A tryptophan on one of the target's helices presents a broad aromatic face at this site, with charged helical residues and a short stretch of strand nearby. The target was a polymerase beta nucleotidyltransferase domain-containing protein from Thermoproteaceae, and the binder was a nanobody. Every structure and outcome here was computed, and none was measured at the bench.

Target sequence: MSIRWFNLEPAERERVERILAQLLTSEEKVALAFIFGSFLGGGPFRYIDVAIWLAEEGDPVDAALYAEKLAARLTKAVGIPVDVAVINFGPGWLKHRALRGKPLVVKDEVAYAALWANVIDERLGLAHHGYTQE

Starting nanobody: QVQLQESGGGLVQSGGSLRLSCAASRNIAILNTMGWYRQAPGNQRELVASIDRLGDTDYVDSVKGRFTISRDIAENTVYLQMNSLNPEDTAVYYCKGEREVAVTTDDYWGKGTQVTVSS

Numbering runs sequentially along each chain, without an antibody scheme, and replacements always refer to the binder. At the start, CDR1 and CDR2 flanked that tryptophan, the target's W116, while CDR3 lay along the target's P103 to V106.

The first mutant was A29M+L54M. In CDR1, A29 had rested against the target's A113 and W116, and in CDR2, L54 had touched the target's R100. Predicted affinity increased, making this the best design so far. M29 kept the alanine's partners, M54 reached the target's W116, V119 and R123, and the binder's V103 picked up the target's R18. Longer, flexible side chains probably covered more of the helix, though neither replacement was tested alone.

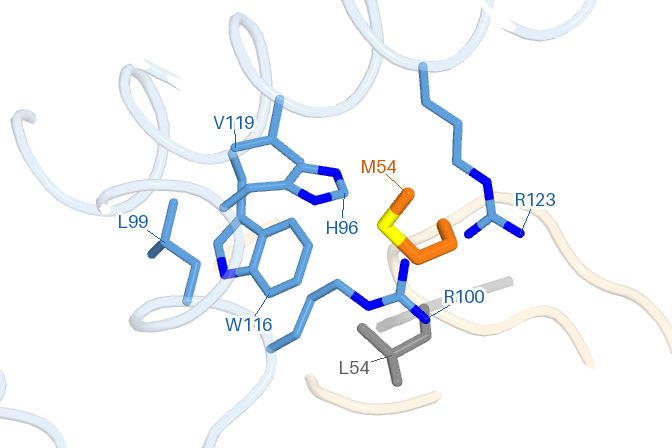
L54M near the target's W116, V119 and R123, with the old side chain gray, the new one orange and target residues blue. Throughout, dashed lines are the polar contacts of just the one model drawn; the text counts only contacts that most of the models share.

E100Y replaced a CDR3 glutamate that formed a salt bridge with the target's K102. Computed binding went down. The tyrosine only grazed the target's K102 and P103, so its ring apparently offered little in exchange for the charge pair.

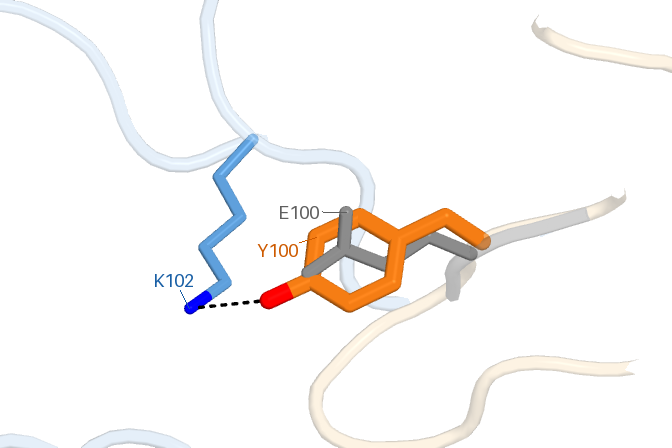
E100Y beside the target's K102.

R53S+M54P altered CDR2, where R53 hydrogen-bonded to the target's Y112 and both residues leaned on W116. The pair was predicted to destabilize the complex severely, and no reliable binding arrangement emerged. Serine may have been too short, or proline may have distorted the loop.

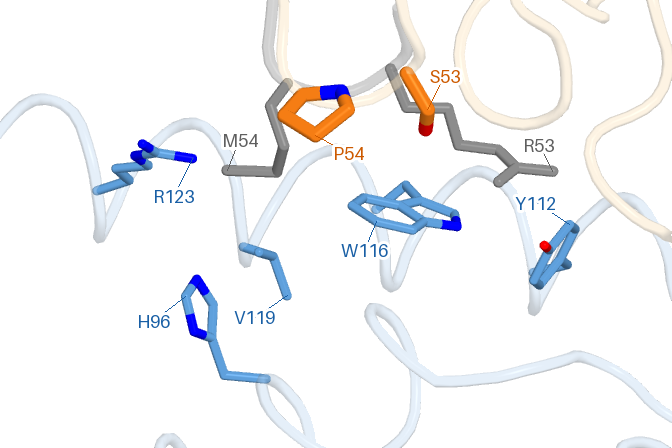
R53S+M54P laid onto the earlier design's pose, near the target's Y112, W116 and R123.

In R26K+N27D, the CDR1 residues replaced were an arginine paired with the target's E109 and an asparagine touching its A113. Predicted affinity was essentially unchanged, and the mutant was not kept. K26 preserved the salt bridge and D27 still met A113, as might be expected from such similar side chains.

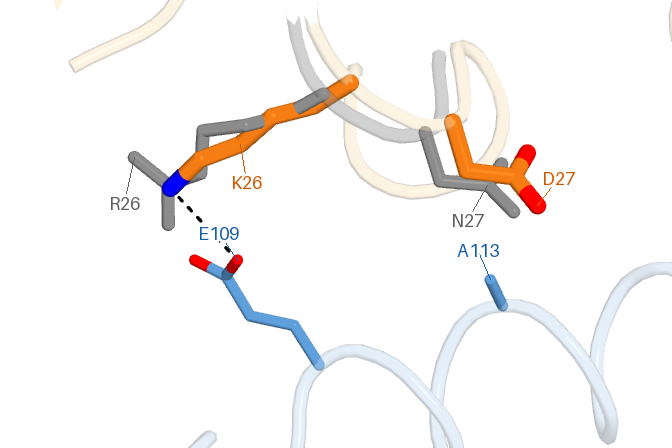
R26K+N27D with the target's E109 and A113.

R53F put an aromatic ring in place of the arginine that contacted the target's Y112 and W116. Computed binding fell sharply. The nanobody could not be placed with confidence, leaving the cause uncertain, but phenylalanine is rigid and cannot supply the side-chain hydrogen bond to Y112.

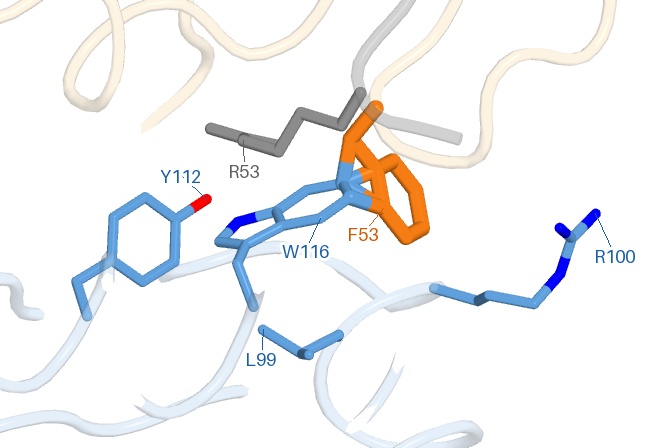
R53F among the target's L99, R100, Y112 and W116.

R53Q exchanged the same arginine, with its bond to Y112 and contact with W116, for a neutral amide. This was predicted to stabilize the complex and became the best design so far. Q53 kept both interactions, although the binder's V103 lost touch with the target's R18. Glutamine may provide the hydrogen bond without the cost of placing a positive charge near the target's R100.

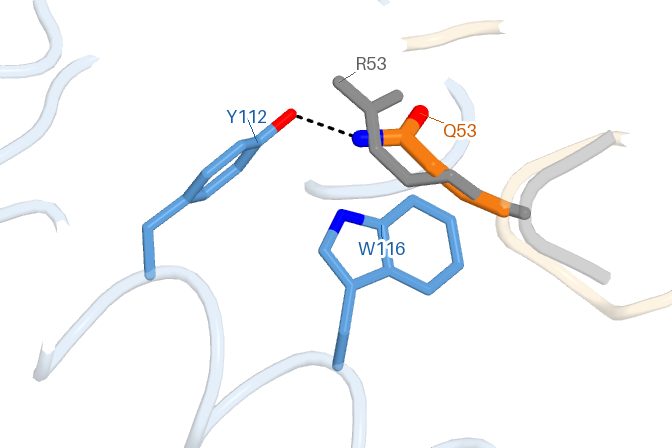
R53Q next to the target's Y112 and W116.

N27L+N32G removed two CDR1 asparagines: N27 only brushed the target's A113, and N32 had no lasting partner on the target. The combination was expected to hurt badly, and it gave no dependable pose. Such sparse contacts do not explain the loss, though either asparagine might support the loop's shape.

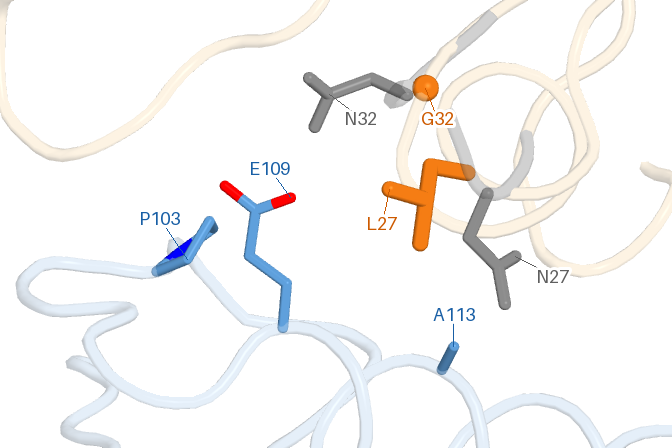
N27L+N32G with the target's P103, E109 and A113.

I30N+R99M changed two binder residues that met the target's E109, I30 by packing and R99 through a salt bridge from CDR3. Predicted affinity decreased steeply. N30 made a hydrogen bond to E109, but M99 held no consistent contact. A neutral hydrogen bond was probably a poor substitute for the charge pair, although the two effects could not be separated.

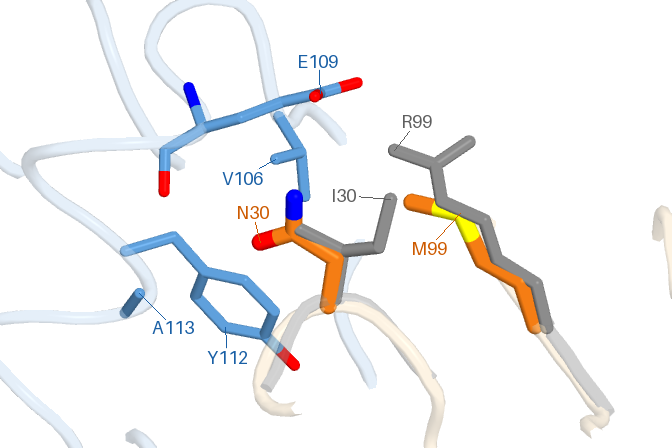
I30N+R99M around the target's V106, E109 and Y112.

I30M+D56P replaced the isoleucine against the target's E109 and a CDR2 aspartate paired with the target's R123. Computed binding went down. M30 touched Y112 as well as E109, while P56 no longer engaged the target. The lost salt bridge or a constrained CDR2 backbone may have outweighed the added contact.

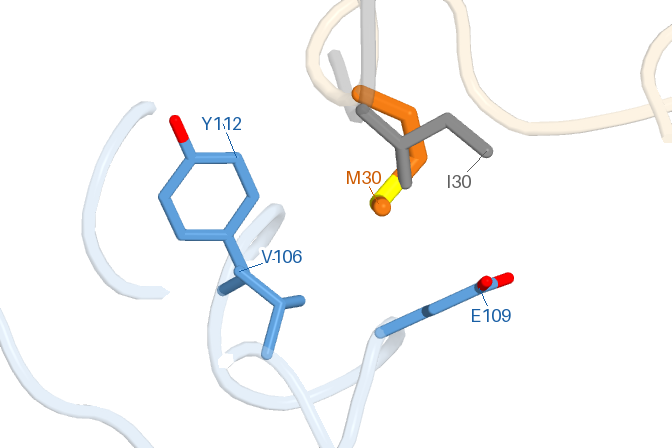
I30M near the target's V106, E109 and Y112.

Q53K returned a positive charge to the position where glutamine bonded to the target's Y112 and lay against W116. It was predicted to destabilize the complex. K53 retained both interactions, but the binder's R99 lost its salt bridge with the target's E109. Since glutamine also outperformed arginine, this pocket seemed to prefer a neutral polar group.

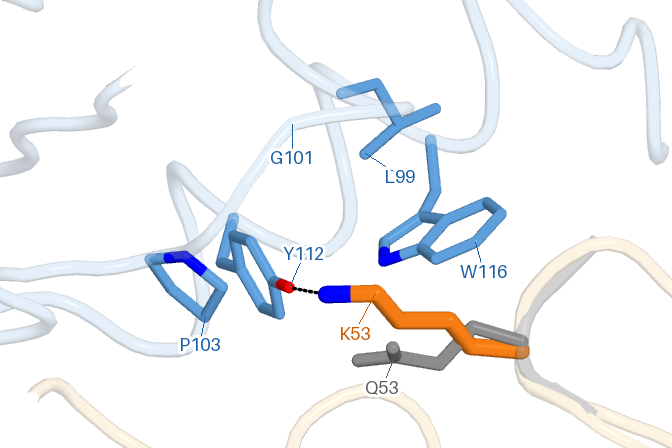
Q53K near the target's Y112 and W116, with the old binder laid onto the new pose.

N32V+R99Y combined a replacement at N32, which had no regular target contact, with one at the arginine paired with the target's E109. Predicted affinity dropped greatly, and the complex had no trustworthy geometry. Removing that positive charge was a plausible cause, but N32 had also been changed in an earlier mutant that fared as poorly.

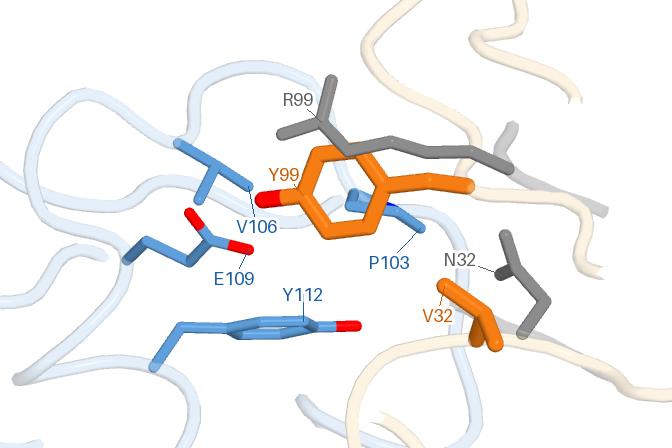
N32V+R99Y with the target's P103, V106, E109 and Y112.

M29G+A102G stripped away two side chains. M29 had covered the target's A113 and W116, while the binder's A102 touched the target's L104 and made backbone hydrogen bonds to its K102 and P103. The mutant was expected to hurt binding. G29 merely skimmed E109, and G102 kept only the bond to P103. The binder's I30 and I73 found new contacts, but its R26 lost E109 and its V101 lost L104, suggesting that the more flexible loops had shifted.

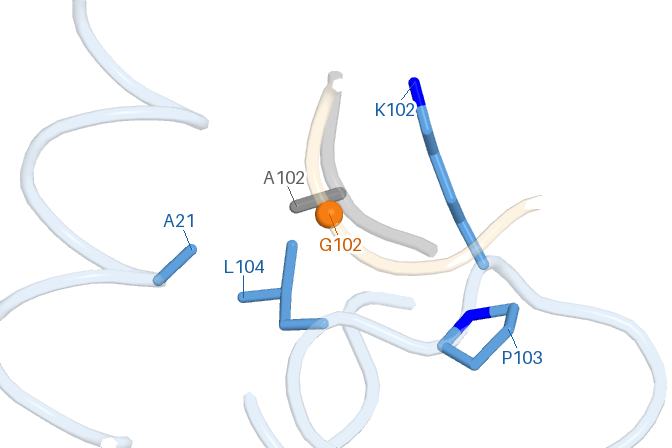
A102G beside the target's K102, P103 and L104.

In M54I+V101S, the outgoing methionine had spanned the target's H96, W116, V119 and R123, and the valine had sat against its P103, L104 and V106. Computed binding fell a long way. I54 gained I120 but gave up H96 and a backbone hydrogen bond to R123, while S101 held only P103. In CDR3, A102 gained the target's E17 and V103 lost its E14. A small polar serine probably suited the hydrophobic strand poorly, though I54 may have shared the blame.

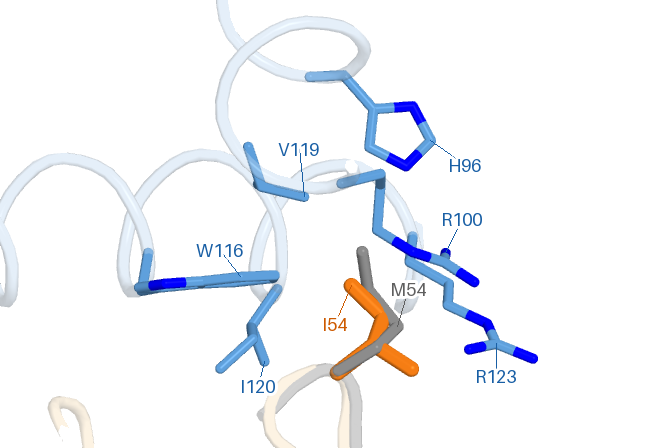
M54I among the target's H96, W116, V119, I120 and R123.

N27L+A102L placed leucines at the asparagine that brushed the target's A113 and at the alanine bonded to the backbone of its K102 and P103. A large decrease in affinity was predicted, with no well-defined pose. Leucine may have crowded the close approach to the strand, but N27L had already appeared in another heavy loss.

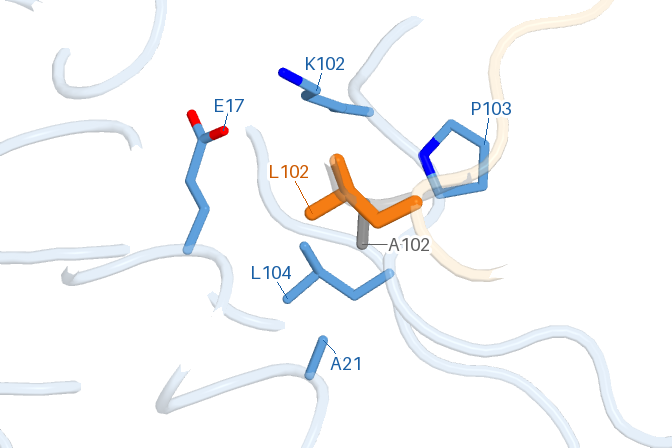
A102L near the target's A21, K102, P103 and L104.

V101I+A102P changed the neighboring CDR3 residues that lay along the target's strand, one through nonpolar contact and the other largely through backbone hydrogen bonds. This was predicted to destabilize the complex strongly, and the binding mode was left unresolved. Proline lacks a backbone NH and could have disrupted the pairing, while the isoleucine's effect remained unknown.

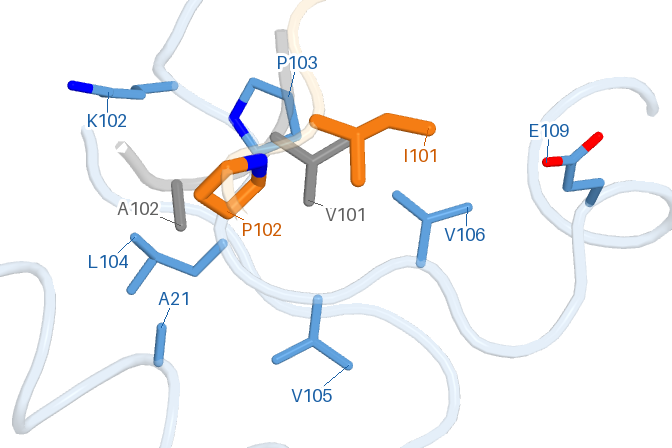
V101I+A102P along the target's K102 to V106.

M29W+I30L replaced the methionine on the target's A113 and W116 and the isoleucine on its E109. Computed binding went up, and the mutant became the best design so far. W29 extended the contact to A117 and I120, while L30 stayed against E109. The broad indole likely covered more of the nonpolar helix face, though L30 may also have contributed.

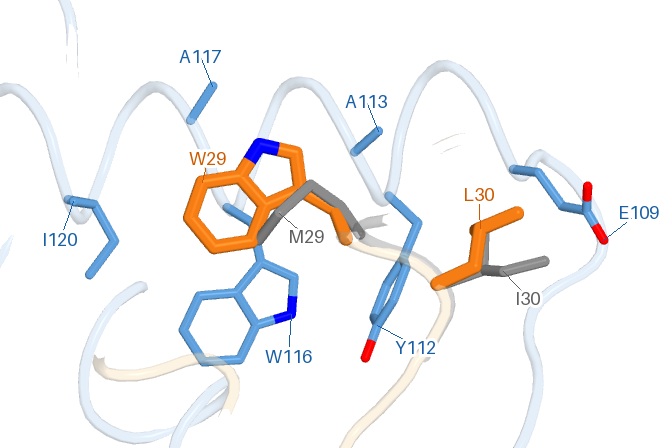
M29W+I30L against the target's E109, A113, W116, A117 and I120.

W29I+Q53I substituted isoleucine for that tryptophan, which spanned the target's A113 to I120, and for the glutamine bonded to its Y112. Predicted affinity decreased. I29 no longer reached A117, I53 touched W116 without the hydrogen bond, and the binder's M54 traded H96 and I120 for V119. Both reduced coverage and the missing polar group could have mattered.

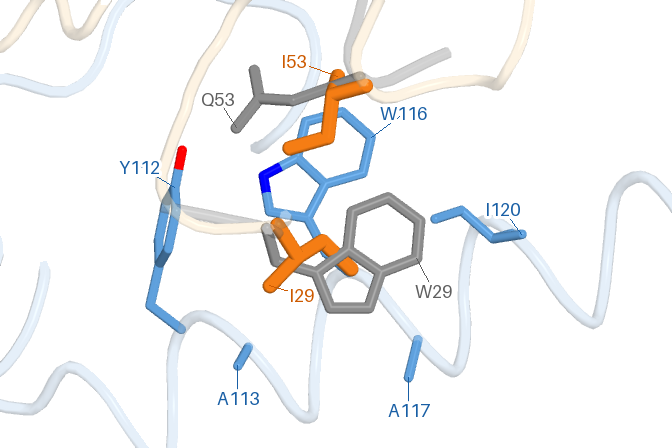
W29I+Q53I with the target's Y112, A113, W116, A117 and I120.

The best design overall carried A29W+I30L+R53Q+L54M. Its predicted binding was far better than that of the starting nanobody, and its interface was modelled with confidence.

Final nanobody: QVQLQESGGGLVQSGGSLRLSCAASRNIWLLNTMGWYRQAPGNQRELVASIDQMGDTDYVDSVKGRFTISRDIAENTVYLQMNSLNPEDTAVYYCKGEREVAVTTDDYWGKGTQVTVSS

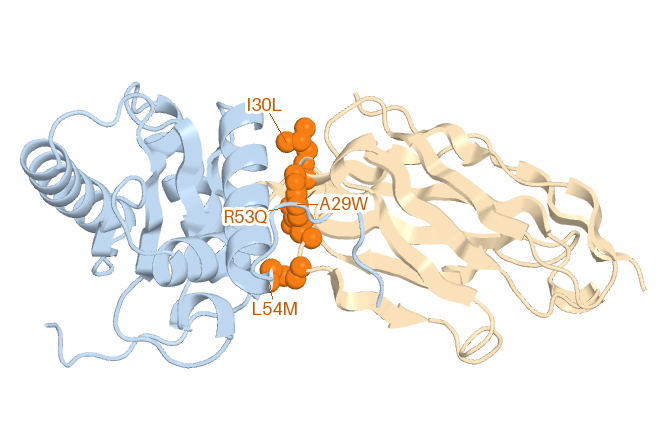
The whole final complex, with the target pale blue, the binder pale orange and side chains that differ from the start as orange spheres.

For this target, the predictions favored generous nonpolar coverage of the helix around W116, with a large aromatic at binder position 29, methionine at 54 and an aliphatic residue at 30. At binder position 53, they favored neutral glutamine bonding to the target's Y112 over a positive or purely hydrophobic side chain. They also favored keeping the charge pairs: positive residues at binder positions 26 and 99 for the target's E109, and glutamate at 100 for its K102. Along the target's strand, the preferred residues were a hydrophobic valine at binder position 101 and a small alanine at 102 with its backbone free to hydrogen-bond. The predictions argued against proline or glycine in the contacting loops, and against disturbing the binder's N32 or placing leucine at 27, although those warnings all came from paired replacements.